A phenylalanine lay where the binder's strand and third helix converged on the target, a MORN variant repeat protein from Leptotrichia. The binder was a 90-residue minibinder. All structures and effects on binding described here came from computer prediction, with nothing measured in a laboratory.

Target: MRYLYVDDLDISGTLTFEIKNGRMVKFEARDSKTGKLEFSAQYNQSGPVGEMEEYYDNGKLYRKSTLRKKNNFHPFSNPDDFKDYVEYYEIYDINTGEIVKKESLANKTGIIWRYNSKTGKLEMESHLENGKIFLQKEYGEDGKIIQEYNY

Starting binder: GRELTEEELKEIRRIAEELVDKIMNEDHFYLTMPLDLDMEEFKKFLPEIIKEKGIDVEENAEKLEHLKNVAKDIGNVQAMVQQLMKERKR

The two are predicted to dock like this:
């Protein structure tokens, strides 16, 4: 029996890096079993930059995020990093491919929408003001709110 | 932690050697690796490969600095993607 010192979650996939003139300029992450693209982003000396793309389980575009410019990238610093790294994003419908949400987080104020990666249904919205989440709504499979959290 | 098999070590070394070769010989390239690649072992192979290939450190200082920086970036991306996939799979 072998032990991992970190969480023992089954994470399978592949990473493909694009390197130009000695610098990483892009990466893509794919599911090992299906080969489908799950994440991609442009990259520079300070970390992921420009736009990050995320995909539904069926391979269609889920979210396109414009990343904040940072001098140093620290991917391990906070698992709640979306509000800290993203200044603008668009979410696409799983069936039609049309934009269903557009949101600016440039002032760390706005809404963070989350859709289920398999079903494409809305499951959560987090209301952010000045870098702090003050309201969250959870949605059930029928589209009805099942829980609200006020902070 | 766990011990790596001979097959796992060979794959880690193969990918490390691919990176060294491409950094030295190509201006634009792609590298593919498993998401769970042992980055500690990967980084240990890099200086061994440089020595075995007889790459002169002073003559190739710029490309070797690129190698170091790219290897660091690969590790950072791996950690970020592993975290994103954990959150997505919950």
């Amino acid at each position: 029996m072998r032990y991992l010192y970190v969480d023992d979650l089954d994470i399978s996939g592949t990473l493909t890096f694009e390197i130009k003139n000695g610098r990483m300029v892009k990466f893509e992450a794919r599911d090992s079993k299906t080969g489908k693209l799950e994440f991609s982003a442009q990259y520079n000396q300070s970390g992921p930059v420009g736009e990050m793309e995320e995909y539904y389980d069926n391979g269609k575009l889920y979210r396109k995020s414009t990343l904040r410019k940072k001098n140093n990238f620290h991917p391990f610093s906070n698992p709640d990093d979306f509000k800290d790294y993203v200044e603008y994003y668009e979410i696409y419908d799983i069936n039609t491919g049309e934009i269903v949400k557009k949101e600016s987080l440039a002032n760390k104020t706005g809404i963070i929408w989350r859709y289920n990666s398999k079903t494409g249904k809305l499951e959560m919205e987090s209301h952010l003001e000045n870098g702090k989440i003050f309201l969250q709504k959870e949605y059930g499979e029928d589209g009805k709110i099942i829980q609200e959290y006020n902070y | 932690g766990r011990e790596l098999t001979e097959e796992e070590l060979k794959e880690i070394r193969r990918i490390a050697e691919e990176l060294v070769d491409k950094i030295m010989n190509e201006d634009h390239f792609y590298l593919t690796m498993p998401l769970d690649l042992d980055m500690e072992e990967f980084k240990k192979f890099l200086p061994e490969i440089i020595k075995e290939k007889g790459i002169d450190v002073e003559e190739n200082a710029e490309k070797l600095e690129h190698l170091k920086n790219v290897a660091k970036d690969i590790g950072n991306v791996q950690a970020m993607v592993q975290q994103l996939m954990k959150e997505r799979k919950r």

That phenylalanine, the target's F17, belonged to a strand that paired with the binder's strand through backbone hydrogen bonds. The binder's third helix lay across it and the neighbouring L15, M24, F27 and F39. Each mutant was compared with the reference, the best design up to that point, and changes are numbered along the binder.

Once L84M and M85K were made, the binder was predicted to grip the target more tightly than the starting design did. At position 84 in the helix, methionine kept leucine's contact with the target's F39 and also reached M52. The old M85 had rested against the target's I11, E38 and F39, whereas lysine formed a salt bridge with E38. Longer reach and a complementary charge may both have helped, and both changes entered the reference.

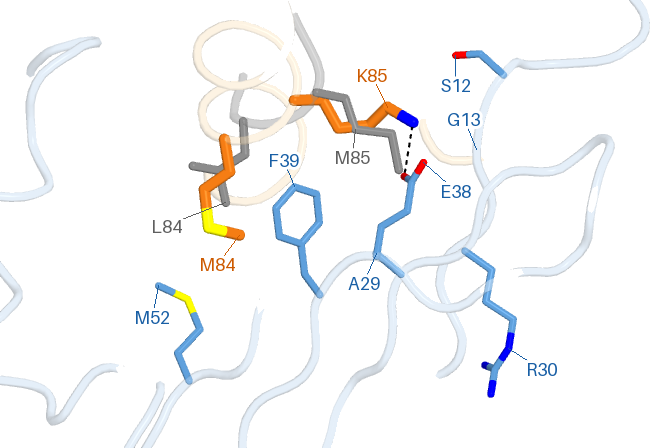
L84M and M85K near the target's E38, F39 and M52, with old side chains gray, new ones orange and target residues blue. Each close-up shows one of several predicted models, with close polar atoms joined by dashes; the text counts only contacts that most of the models share.

The predicted effect of M33F with Q83Y was that binding became neither stronger nor weaker. In the binder's strand, phenylalanine reproduced methionine's contacts with the target's L15 and F17. On the helix, Q83 had touched the target's P79, while tyrosine lay along F76, S77 and N78 and hydrogen-bonded to the N78 backbone. This broader contact brought no evident benefit, and neither change was kept.

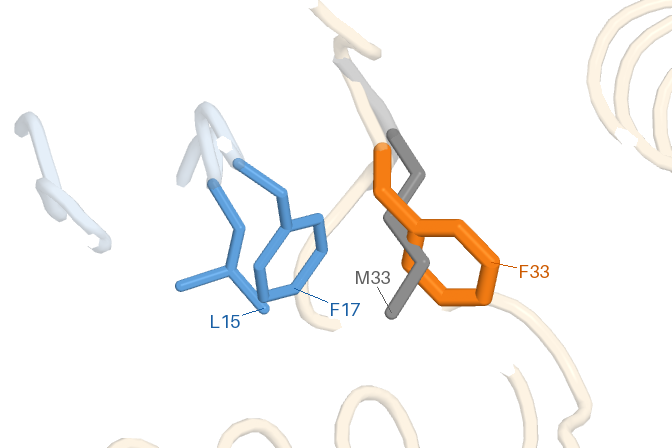
M33F beside the target's L15 and F17.

When it came to D36E and I74V, predicted binding stayed where it was. The binder's loop residue D36 had only grazed the target's I11, and the longer glutamate reached L4. Valine at 74 still met the target's F17 despite being smaller than isoleucine. The reference stood.

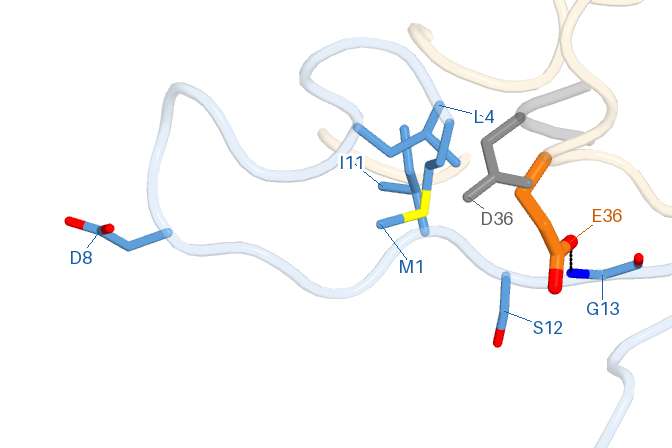
D36E with the target's L4 and I11.

When F29M and P34W were put into the binder, computed affinity held. Methionine preserved both the side-chain contact and the backbone hydrogen bond that F29 had made with the target's I19. Tryptophan settled against the target's T14, which proline had merely brushed, but the binder's D73 lost hold of the target's Y43. Gains and losses may have cancelled, and the pair was set aside.

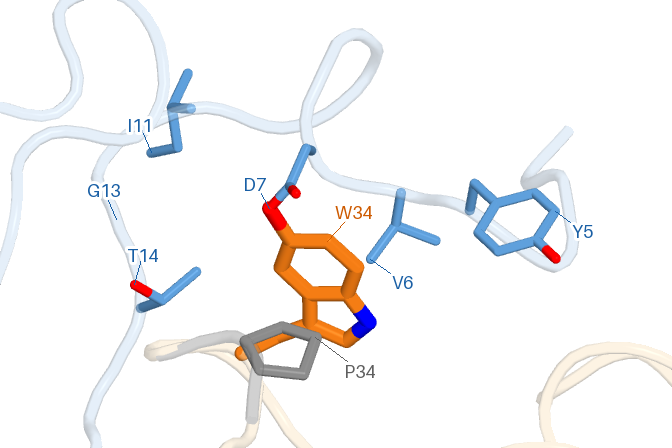
P34W near the target's G13 and T14.

The mutant carrying E8M and Q83T was expected to keep its affinity. Position 8, in the first helix, had no lasting contact with the target as either residue. Threonine at 83 exchanged the target's P79 for F76 and N78, with a hydrogen bond to the F76 backbone. As with tyrosine, new contacts along this loop did not displace the reference.

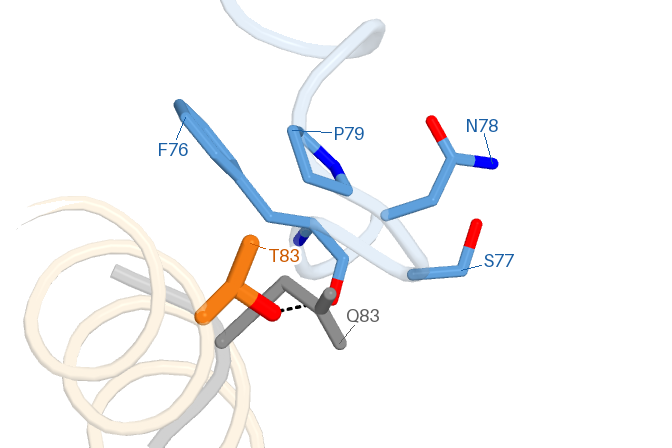
Q83T beside the target's F76, S77, N78 and P79.

Relative to the reference, the mutant with A79K and V81F was predicted to bind worse. Alanine at 79 had touched the target's F76, while lysine found no stable partner. Phenylalanine at 81 met the same target residues as valine: L15, F27, A29 and F39. Farther along the helix, however, M84 lost the target's M52, and R88 lost S117 and its hydrogen bond to the Y55 backbone. The bulky ring may have shifted the helix, although A79K could share the blame. Both were discarded.

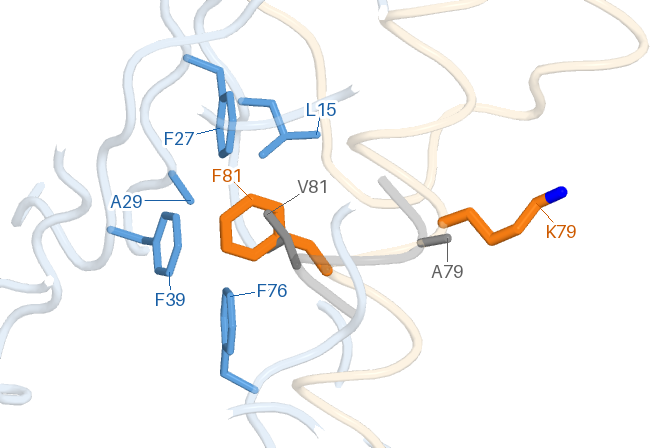
V81F and A79K with the target's L15, F27, A29, F39 and F76.

Once D27E and L35W were made, the modelled grip on the target was looser than that of the reference. These loop positions, flanking the binder's strand, retained their backbone hydrogen bonds to the target's N21 and G13, respectively. Tryptophan touched G13 and L15 as leucine had, but the binder's nearby M33 lost its side-chain contact with L15. Crowding was a possible cause, though the contacts gave no firm explanation. Neither change was retained.

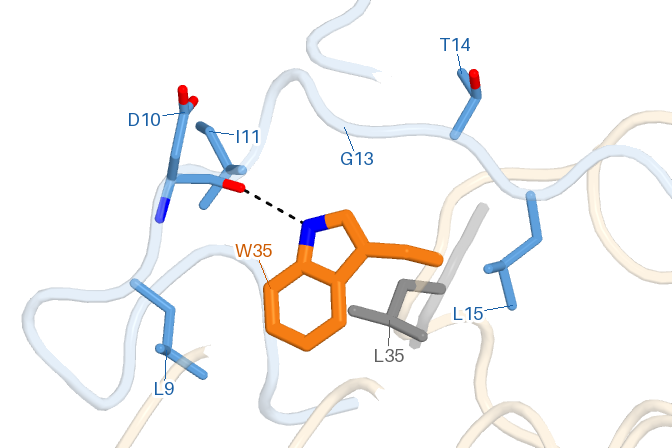
L35W near the target's G13, T14 and L15.

The predicted effect of E8M with V81E was weaker binding. Position 8 again stayed clear of the target. Glutamate at 81 kept the target's L15 and A29 but lost valine's contacts with F27 and F39, and the binder's M84 and R88 lost the same partners as in the V81F mutant. E8M had already appeared in a neutral pair, so suspicion fell on V81E, since a carboxylate is costly to bury among nonpolar side chains. Valine stayed.

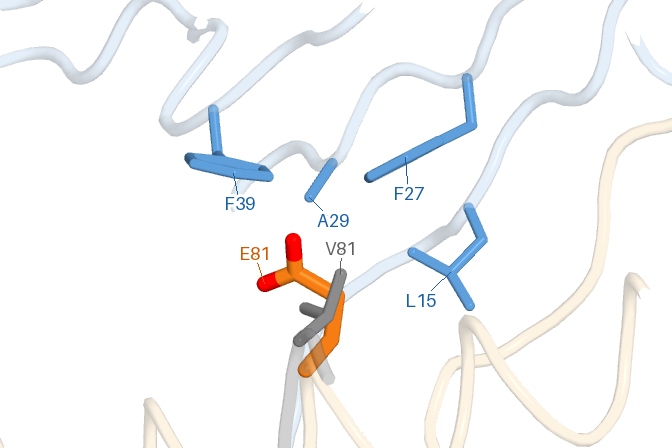
V81E among the target's L15, F27, A29 and F39.

As for H28N and D73S, predicted binding got better. In the strand, histidine had touched the target's E18 and K20 and hydrogen-bonded to E18, while asparagine kept only K20. In the helix, serine stayed against the target's M24 and Y43 but gave up aspartate's hydrogen bond to Y43. The binder's V70 also gained the target's R23. Removing a charge beside the nonpolar M24 may have helped, but the contacts did not readily explain the gain or assign it to either change. This mutant became the reference.

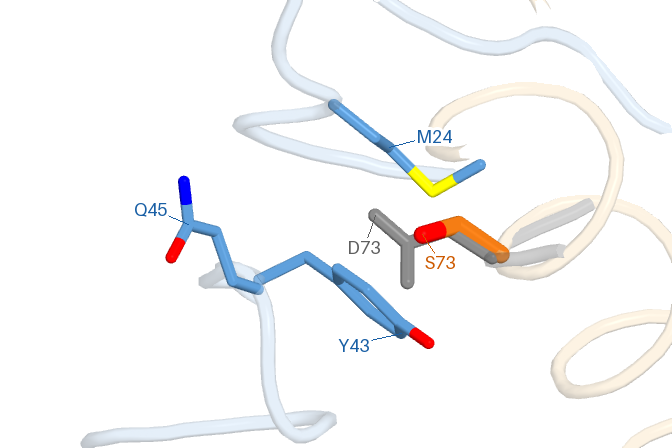
D73S beside the target's M24, Y43 and Q45.

With M33I and H66K in the binder, computed affinity held. The branched isoleucine touched the target's L15 and F17 just as methionine had. Lysine at 66 in the helix extended histidine's contact with the target's G22 to N21, without forming a salt bridge. Neither change was carried forward.

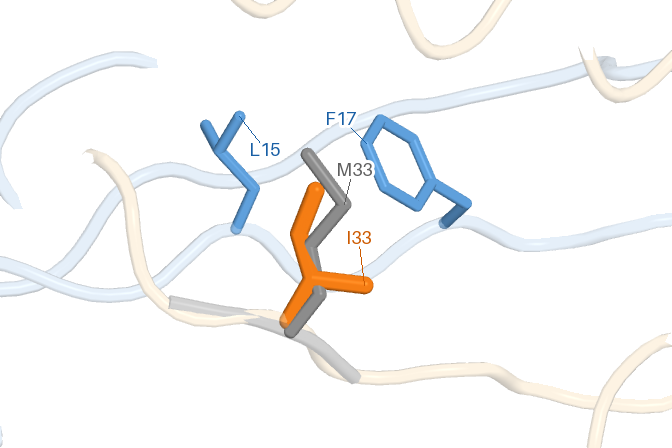
M33I with the target's L15 and F17.

The M33A and N76K mutant was predicted to keep its affinity. Alanine lost the side-chain contacts with the target's L15 and F17 but preserved the backbone hydrogen bond to L15. Position 76 only skimmed the target near Y43, before and after. Taken with the phenylalanine and isoleucine mutants, this suggested that the side chain at 33 mattered little, although a new salt bridge from the binder's E87 to the target's R114 could have masked a loss. The reference was unchanged.

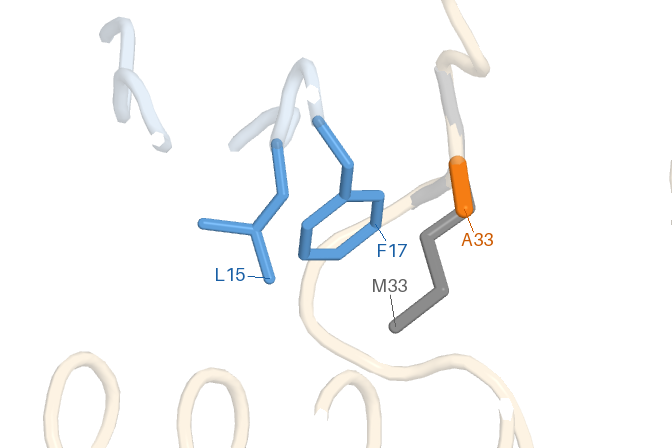
M33A next to the target's L15 and F17.

Relative to the reference, the mutant with P34A and I74V was expected to bind worse. Alanine, like proline, hardly reached the target's G13 and T14, and valine still touched F17. Elsewhere, contacts with the target's T16, R23 and Y43 were lost, and others appeared at G22 and Y85. Both I74V and a replacement of P34 had been tolerated in other pairs on the earlier reference, so the cause remained unclear. Both changes were dropped.

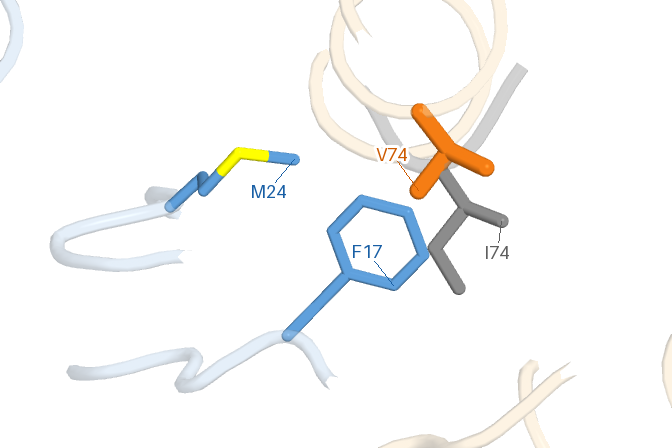
I74V near the target's F17 and M24.

Once R88M and R90F were made, the binder was predicted to grip the target far more loosely. Near the end of the helix, R88 had formed salt bridges with the target's E38 and D57, hydrogen-bonded to the Y55 backbone and touched S117. Methionine replaced all this with a nonpolar contact to F39, and the binder's K85 lost a salt bridge that it made in the reference with the target's D31. Phenylalanine at 90 removed a positive charge close to the target's R114, but any relief seemed outweighed by the broken polar network. The pair was rejected.

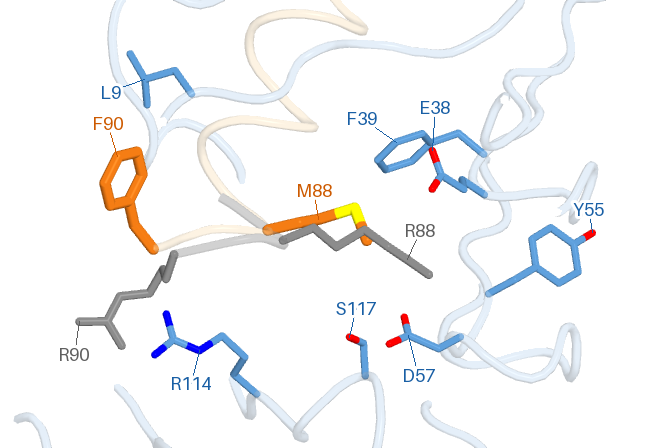
R88M and R90F with the target's E38, F39, Y55, D57, R114 and S117.

The computed effect of F29W with L31A was no appreciable shift in binding. Tryptophan took over phenylalanine's contact with the target's I19, while alanine gave up leucine's contact with the F17 side chain. Both positions kept their backbone hydrogen bonds, again suggesting that strand pairing mattered more than side-chain size here. The reference remained in place.

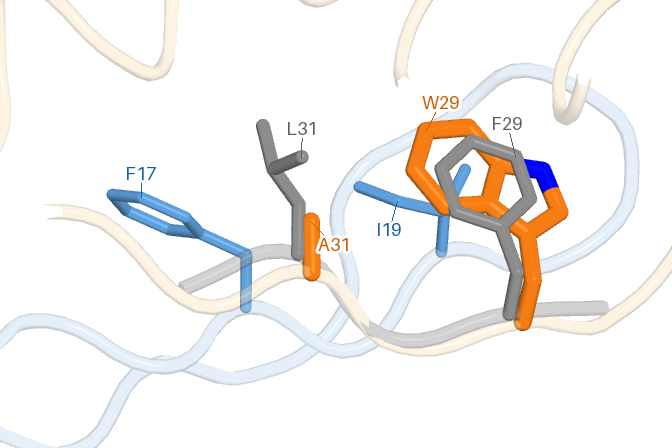
F29W and L31A beside the target's F17 and I19.

When it came to V70Y and R88E, predicted binding got much worse. Tyrosine kept valine's contacts with the target's I19 and R23 and added hydrogen bonds to the G22 and R23 backbone. Glutamate at 88, however, lost all of arginine's interactions, plausibly repelled by the target's E38 and D57, and the binder's K85 again lost D31. Both mutants lacking R88 had fared very poorly, which implicated its loss, though V70Y was never tested alone. Neither change was adopted.

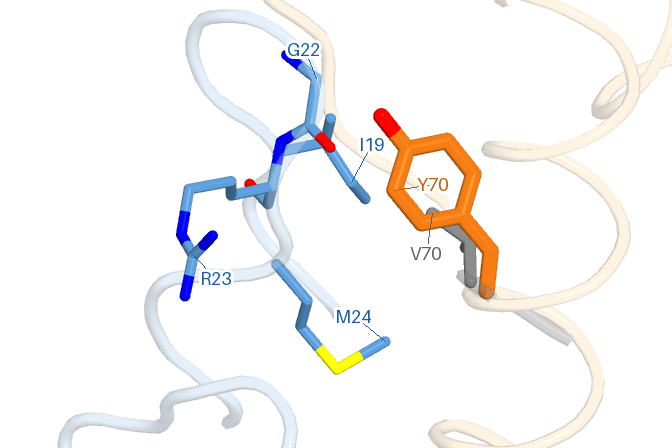
V70Y with the target's I19, G22, R23 and M24.

The best design overall carried H28N, D73S, L84M and M85K. It was predicted to bind far better than the starting design, and its interface was modelled with confidence.

Final binder: GRELTEEELKEIRRIAEELVDKIMNEDNFYLTMPLDLDMEEFKKFLPEIIKEKGIDVEENAEKLEHLKNVAKSIGNVQAMVQQMKKERKR

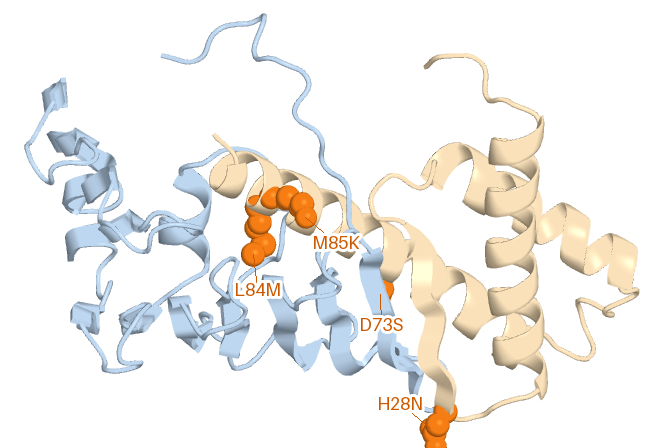
The final complex, with the target pale blue, the binder pale orange and side chains that differ from the start shown as orange spheres.

The predictions favored a binder whose strand, through positions 29, 31 and 33, paired with the backbone of the target's I19, F17 and L15, with considerable freedom in its side chains. They favored nonpolar helix residues over the target's hydrophobic face: V77 and M80 against F27, a compact valine at 81, and methionine at 84 reaching F39 and M52. Asparagine at 28 and serine at 73 were preferred as a pair. Near the end of the helix, the target's acidic D31, E38 and D57 called for positive charge, supplied by lysine at 85 and above all arginine at 88. Extra contacts from position 83 offered no predicted advantage. The changes to avoid, judging from paired mutants, were a bulky or charged residue at 81 and a neutral or acidic one at 88, with more tentative warnings against D27E with L35W and P34A with I74V.